A nanobody against a Flavobacterium DUF7660 domain-containing protein

The binder covers a largely helical surface of this Flavobacterium DUF7660 domain-containing protein, where aromatic and aliphatic side chains lie among polar groups and acidic loops. All structures and binding outcomes here are computed from modelled interfaces, and none is measured.

Target: MDDDSNELHDALQNIKSRSDFEAFMNALVKDYTENKETWDNDTLKSFLEALHGFNYNSENDRPSWKAFGEMLYAARLYE

Starting nanobody: EVQLVESGGGVVQPGGSLRLSCVASRIDYPLKLMAWYRQTPGNQRDWLATISRSGTTHYADSVKGRFTVSRDNAKNTVYLQMNSLRPEDTALYYCRDWAYDYWGQGTLVTVSS

The two are predicted to dock like this:
């Protein structure tokens, strides 16, 4: 049974549309539920701080469903 | 501006090992959330591994058990240790800075007998 971040990363890589982003969000919630120990930022405060820091440092000024997914994916681990 | 610089590529026989390195062009740019990718001609870049600043790692199934990503924050360097290399590992290898989406020019790894 596959229980690591490959499923989440694959969902991220496949984002092209809003519906792909919805699938990614389901995978993200599942990953938090099942693999919380793999998240550096596993509290609301740390996750929000990571989202802010990642977005503040990003030079991407074009919103897209893929960019939103990458920000959420990175917030699990970004410091 | 900051550029990433990969090094350590080369020619190696099947079953061999190589260690790749990734550094930033500016000494004052701390590497944070980093990843390794590889690319063969005509194909998209394939994700291999991700490492957080604290050292948390994630791997693609295709390299799990053979490749190890690591970092030395005192040297501001990220590494990819590649063991048990196979001909299908032949590719141009890139490191990536996730936040800024910076990529290096890549370092070539060739696995051939």
């Amino acid at each position: 049974m596959d229980d690591d971040s490959n499923e989440l990363h694959d969902a991220l890589q496949n984002i092209k549309s809003r519906s792909d982003f919805e699938a990614f969000m389901n995978a993200l919630v599942k990953d938090y539920t099942e693999n919380k120990e793999t998240w550096d930022n596993d509290t609301l405060k740390s996750f929000l701080e990571a989202l802010h820091g990642f977005n503040y440092n990003s030079e991407n000024d074009r919103p897209s469903w893929k960019a939103f997914g990458e920000m959420l994916y990175a917030a699990r681990l970004y410091e | 501006e900051v550029q990433l610089v990969e090094s350590g590529g080369g020619v190696v026989q099947p079953g061999g090992s190589l260690r790749l390195s990734c550094v930033a062009s500016r000494i004052d740019y701390p590497l944070k959330l980093m990843a390794w990718y590889r690319q063969t001609p005509g194909n998209q870049r394939d994700w291999l591994a991700t490492i957080s600043r604290s050292g948390t790692t994630h791997y693609a199934d295709s390299v799990k058990g053979r490749f190890t990503v690591s970092r030395d924050n005192a040297k501001n360097t990220v590494y990819l240790q590649m063991n048990s290399l196979r001909p299908e590992d032949t590719a141009l290898y890139y490191c990536r800075d996730w936040a800024y989406d910076y990529w290096g020019q890549g370092t070539l790894v060739t696995v051939s007998s």

Numbering runs sequentially along each chain, without an antibody scheme. At the start, CDR1 meets target Ala74, Leu77 and Tyr78, CDR2 gathers around target Asp40, and CDR3 spans from target His9 to Asn57. Each variant makes two binder swaps in the reference, the best design so far.

Variant 1. Bottom line on Leu33Phe and Tyr59Phe: poorer predicted binding. Leu33 in CDR1 rests against target Ala74 and Leu77, while Tyr59 in CDR2 only grazes target Asn6. The variant has no dependable pose, so crowding by the ring at 33 is only a possibility. Neither swap is kept.

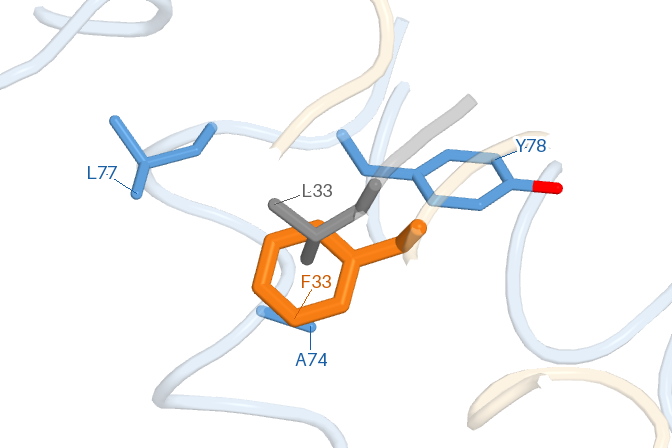
Leu33Phe beside target Ala74, Leu77 and Tyr78, with the old side chain gray, the new one orange and target residues blue. In every panel, a dashed line is a polar contact in that particular model; only those that persist from model to model count as bonds in the text.

Variant 2. With Ser52Ala and Trp98Phe, the binder is expected to bind more tightly. In CDR2, Ala52 gives up serine's hydrogen bond to target Asp40. In CDR3, Phe98 leaves target His9, Leu12 and Glu70 and settles against Phe54 and Tyr73. Binder Thr50 gains a hydrogen bond to target Tyr73, and the Ala99 backbone one to target Ser58, suggesting that the smaller residues seat better. This becomes the reference.

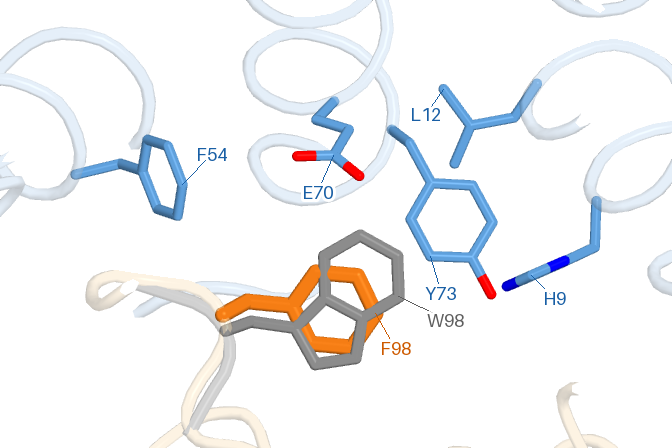
Trp98Phe with target His9, Leu12, Phe54, Glu70 and Tyr73.

Variant 3. Leu33Met and Ser54Thr are predicted to be unfavorable for this target. Met33 keeps leucine's contacts with target Ala74, Leu77 and Tyr78 and adds Tyr73, while Thr54 in CDR2 retains the hydrogen bond to target Asp40. These contacts do not explain the loss, and the reference stands.

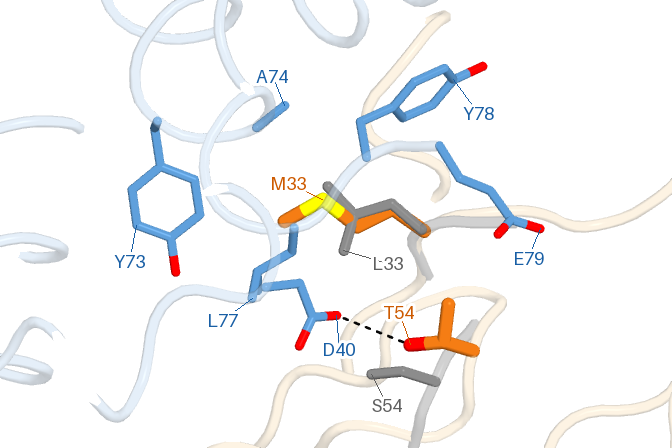
Leu33Met and Ser54Thr with target Asp40, Tyr73, Ala74, Leu77 and Tyr78.

Variant 4. In terms of modelled binding, Leu33Thr with Tyr100Lys is a step backward from the reference. The pose changes, and Thr33 only brushes the target. In CDR3, Lys100 trades tyrosine's contact with target Glu59 for Tyr78 and Glu79, hydrogen bonding to the latter's backbone. A short, polar threonine may cover leucine's hydrophobic patch poorly. Both swaps are dropped.

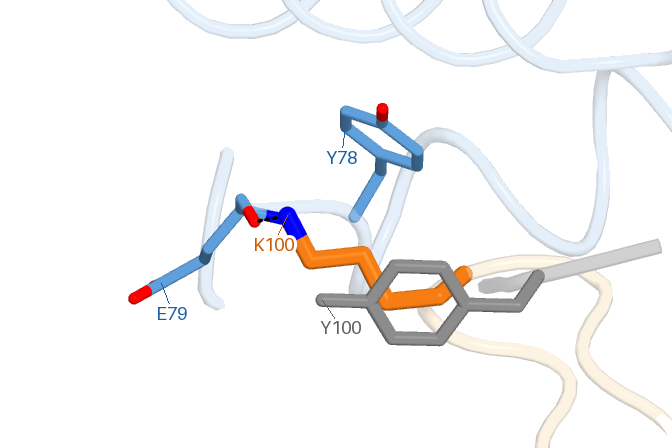
Tyr100Lys near target Tyr78 and Glu79, with the old binder laid onto the new pose.

Variant 5. For Thr50Ser and Ala99Tyr, the predicted outcome is a large loss of affinity. In the reference, Thr50 in CDR2 hydrogen bonds to target Tyr73, and Ala99 lies against target Phe54. No reliable pose emerges for the variant, which is set aside. Serine keeps a hydroxyl, so the bulk of tyrosine is a plausible but unproven cause.

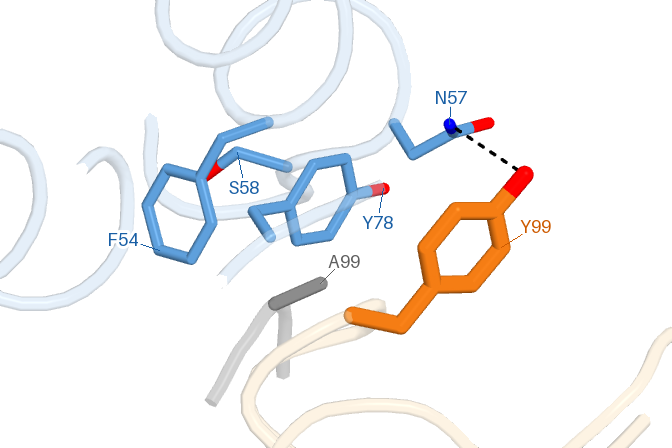
Ala99Tyr with target Phe54, Asn57, Ser58 and Tyr78.

Variant 6. Arg96Glu and Phe98Leu on the binder leave predicted binding roughly flat against the reference. Reversing the charge at CDR3 position 96 removes the salt bridge to target Glu70, and Leu98 touches target Tyr73 but no longer Phe54. The salt bridge appears dispensable in this pairing, although the contacts do not show what offsets these losses. The reference is unchanged.

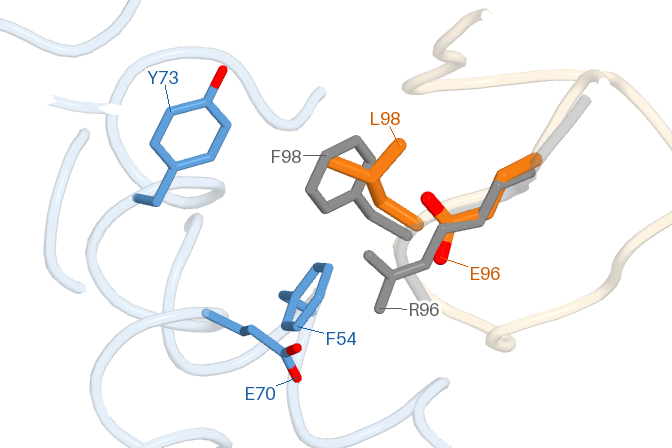
Phe98Leu and Arg96Glu with target Phe54, Glu70 and Tyr73.

Variant 7. Bottom line on Leu33Gln and Tyr59Trp: much poorer predicted binding. Glutamine brings an amide to leucine's hydrophobic site, and tryptophan enlarges a residue whose backbone hydrogen bonds to target Asn6. Either could disturb the fit, but the pose is too uncertain to tell. Neither is retained.

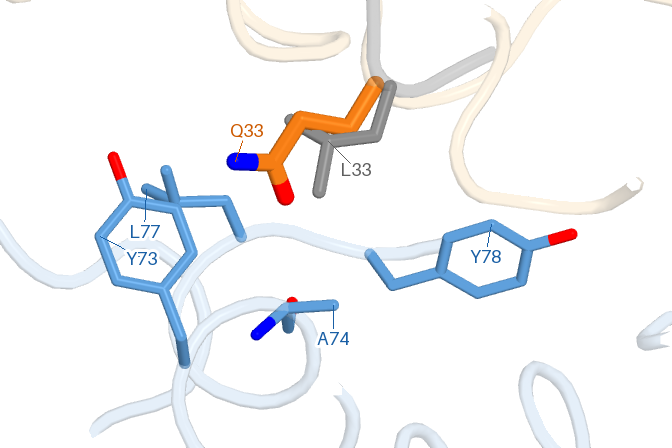
Leu33Gln laid onto the earlier design's pose, near target Tyr73, Ala74, Leu77 and Tyr78.

Variant 8. With Thr50Ala and Ser54Asn, the binder is expected to bind far less tightly. Both swaps remove CDR2 hydroxyls, from residues that hydrogen bond to target Tyr73 and Asp40 respectively. Those bonds may help position the loop, though the variant gives no trustworthy pose to check. The reference stays.

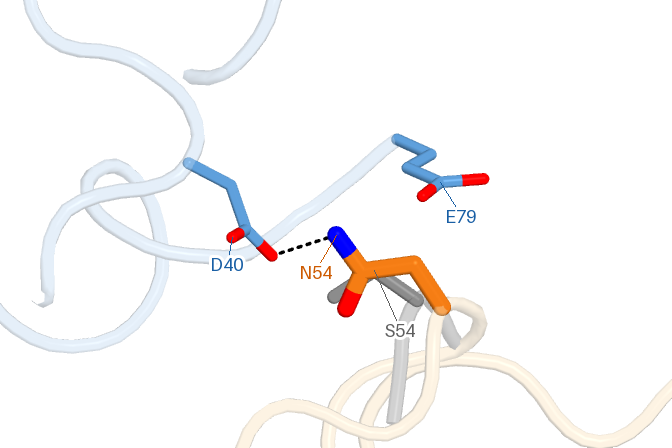
Ser54Asn with target Asp40 and Glu79.

Variant 9. Leu33Arg and Tyr59Gly are predicted to be strongly unfavorable. Arginine brings charge to the patch formed by target Ala74, Leu77 and Tyr78, while glycine may loosen the backbone that bonds to target Asn6. With no settled pose, both explanations remain inferences. The pair is discarded.

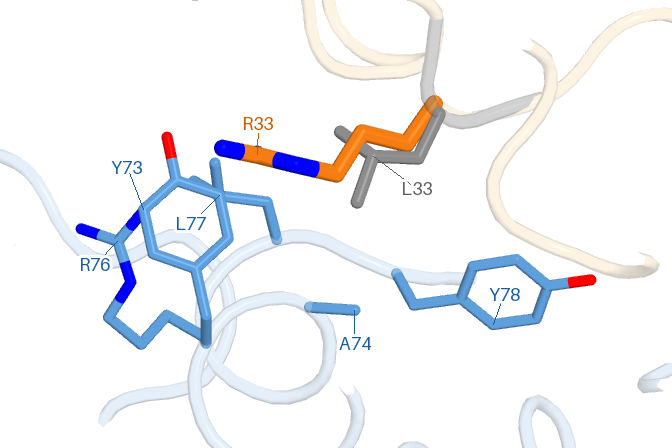
Leu33Arg laid onto the earlier design's pose, near target Ala74, Arg76, Leu77 and Tyr78.

Variant 10. In terms of modelled binding, Thr56Ser with His58Asp is an improvement over the reference. In CDR2, Ser56 keeps the hydrogen bond to target Asp40 but loses contact with Leu77. Where histidine bonded to target Ser5, Asp58 forms a salt bridge with target Arg76 and hydrogen bonds to Asn6 and Tyr73. This network plausibly outweighs the CDR3 contacts lost at target Ser58 and Glu59. Both swaps enter the reference.

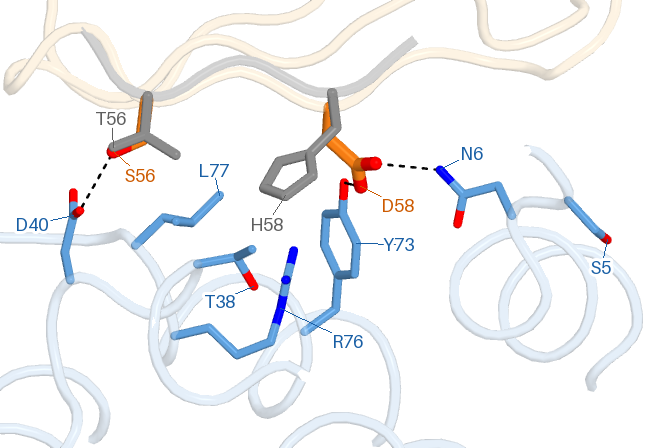
His58Asp and Thr56Ser with target Ser5, Asn6, Asp40, Tyr73, Arg76 and Leu77.

Variant 11. For Thr50Asp and Arg96Gln, the predicted outcome is a loss of affinity. Asp50 still hydrogen bonds to target Tyr73, but binder Asp58 loses its bonds to target Asn6 and Tyr73. Gln96 gives up the salt bridge to target Glu70. Since variant 6 tolerates losing that bridge, interference between the two aspartates seems the likelier cause. The reference holds.

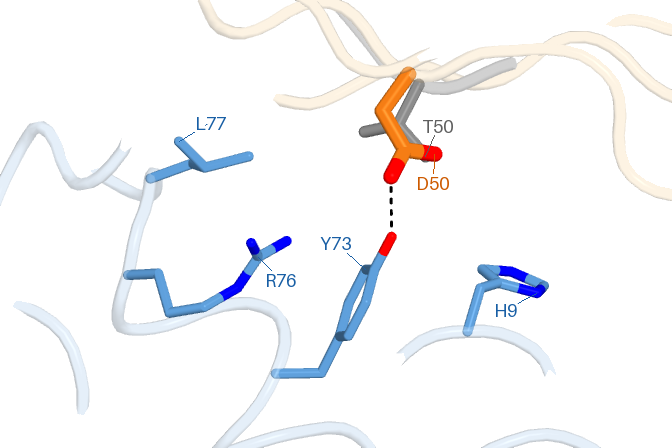
Thr50Asp with target His9, Tyr73, Arg76 and Leu77.

Variant 12. Ala52Val and Tyr59Phe on the binder send predicted binding far below the reference. Ala52 sits at the edge of contact with target Asp40 and Leu77, where a branched side chain may not fit. Phe59 lacks tyrosine's hydroxyl and, as in variant 1, accompanies an unresolved pose, so either swap could be responsible. Neither is kept.

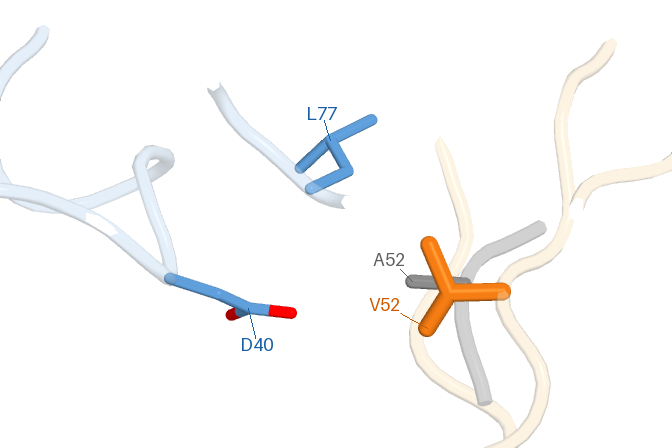
Ala52Val with target Asp40 and Leu77.

Variant 13. Bottom line on Asp58His and Ala99Val: poorer predicted binding. His58 turns to target Thr38 and Leu77, abandoning the Arg76 salt bridge and the bonds to Asn6 and Tyr73. Val99 keeps alanine's contacts with target Phe54 and Tyr78 and adds Asn57, which probably cannot repay the lost network. The reference is unchanged.

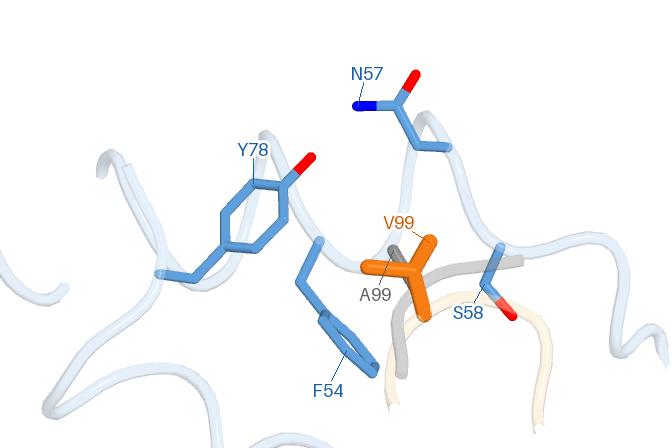
Ala99Val with target Phe54, Asn57, Ser58 and Tyr78.

Variant 14. With Asp58His and Ala99Pro, the binder is expected to bind less tightly. His58 again lies against target Thr38 and Leu77 with no salt bridge, and Pro99 keeps target Phe54 while exchanging Tyr78 for Ser58. The shared histidine may account for both this result and the previous one, leaving proline's own effect unclear. Both swaps are dropped.

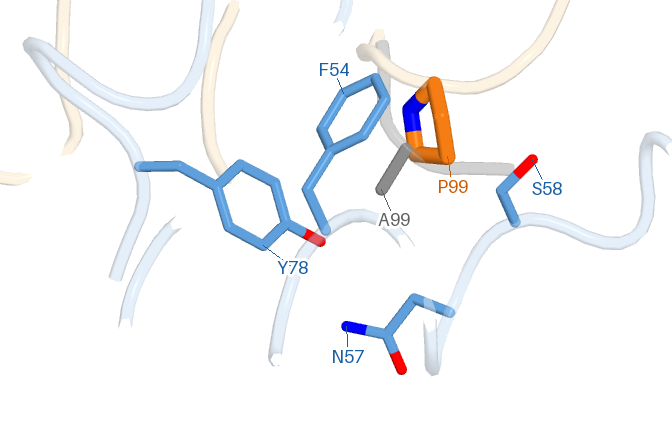
Ala99Pro with target Phe54, Asn57, Ser58 and Tyr78.

Variant 15. Asp58Asn and Phe98Leu are predicted to be strongly unfavorable. Asn58 keeps the hydrogen bond to target Tyr73 but loses Asn6 and the Arg76 salt bridge, and Leu98 only skims target Phe54 and Tyr73. Asparagine has nearly aspartate's shape, and Leu98 is tolerated in variant 6, which points toward the missing charge. The reference stands.

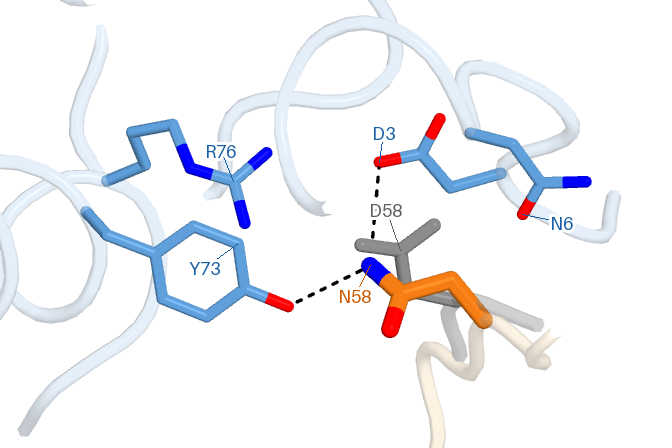
Asp58Asn with target Asp3, Asn6, Tyr73 and Arg76.

Variant 16. In terms of modelled binding, Asp58His with Phe98Trp is a step backward from the reference. Trp98 extends beyond target Tyr73 to His9, Leu12, Phe54 and Glu70, but His58 touches only target Leu77, and binder Thr50 loses its bond to Tyr73. Broader ring contact seems no substitute for the polar network, and the pair is set aside.

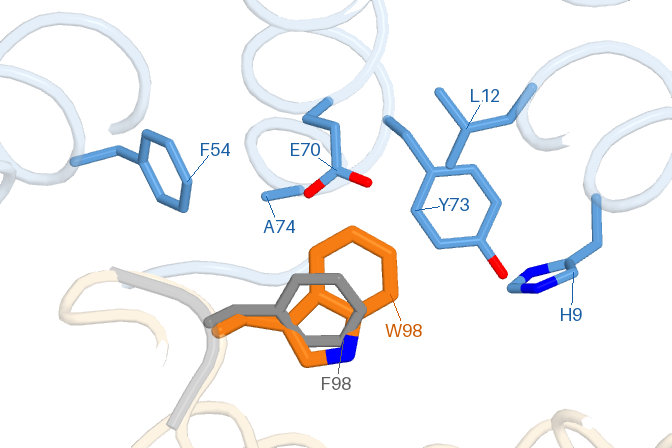
Phe98Trp with target His9, Leu12, Phe54, Glu70 and Tyr73.

Variant 17. For Arg53Leu and Tyr100Pro, the predicted outcome is a gain of affinity. Leu53 in CDR2 still touches target Glu79, without arginine's salt bridge. Pro100 exchanges tyrosine's hydrogen bond to target Asn57 for contact with Glu59, and binder Ala99 shifts from target Tyr78 to Asn57. Proline may stiffen CDR3 usefully, but the contacts alone do not explain the gain. This becomes the reference.

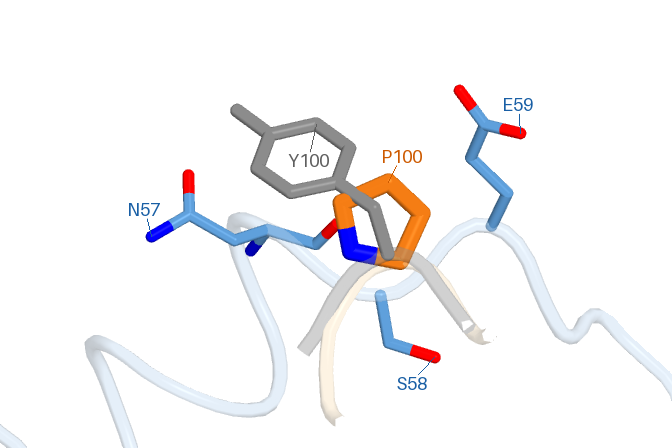
Tyr100Pro with target Asn57, Ser58 and Glu59.

Variant 18. Leu33Ile and Phe98Leu on the binder bring predicted binding down from the reference. Ile33 touches the same three target residues as leucine, while Leu98 keeps target Phe54 but loses Tyr73. Altered branching or the missing ring could each loosen the fit, although Leu98 carries no evident cost in variant 6. Neither is kept.

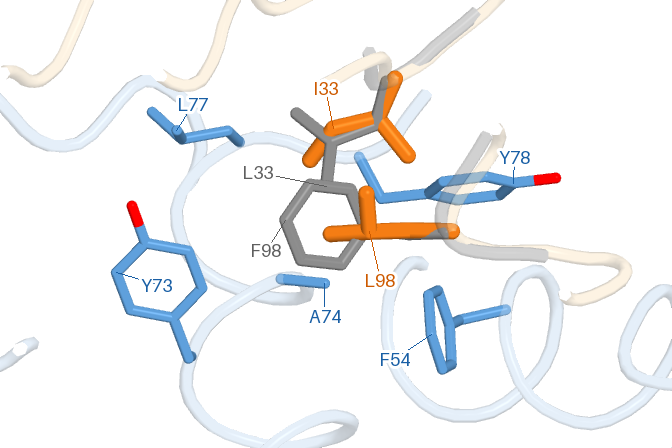
Leu33Ile and Phe98Leu with target Phe54, Tyr73, Ala74, Leu77 and Tyr78.

The best design is variant 17, carrying Ser52Ala, Arg53Leu, Thr56Ser, His58Asp, Trp98Phe and Tyr100Pro. It is predicted to bind far better than the start, with moderate confidence in the modelled interface.

Final nanobody: EVQLVESGGGVVQPGGSLRLSCVASRIDYPLKLMAWYRQTPGNQRDWLATIALSGSTDYADSVKGRFTVSRDNAKNTVYLQMNSLRPEDTALYYCRDFAPDYWGQGTLVTVSS

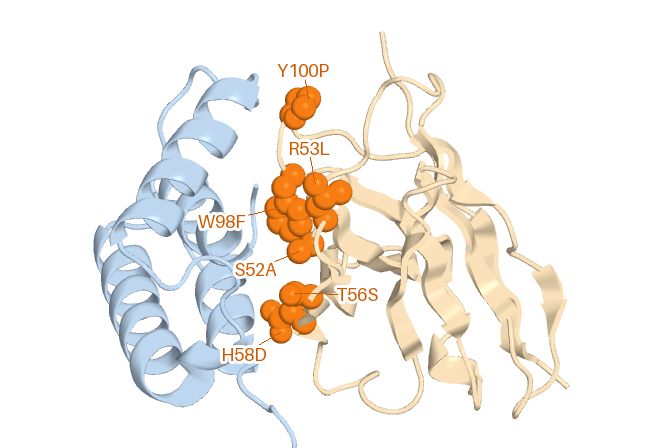
The whole final complex, with the target pale blue, the binder pale orange and side chains that differ from the start as orange spheres.

The predictions favor an acidic side chain at binder position 58, facing target Arg76 and Tyr73; every variant that replaces this aspartate fares worse. They also favor leucine at 33 against target Ala74, Leu77 and Tyr78, and phenylalanine at 98 against target Phe54 and Tyr73. Small hydroxyl residues suit the polar sites, with Thr50 bonding to target Tyr73 and Ser54 and Ser56 to target Asp40. Alanine is preferred at 52 and 99, and Leu53 with Pro100 is favored as a pair, while the salt bridges to target Glu70 and Glu79 appear less important.

The predictions argue against polar or charged residues at 33, bulk at 52 or 99, a second acid at 50, and replacing Tyr59, which always coincides with an uncertain pose. Because every swap comes with a partner, each single-position preference remains an inference.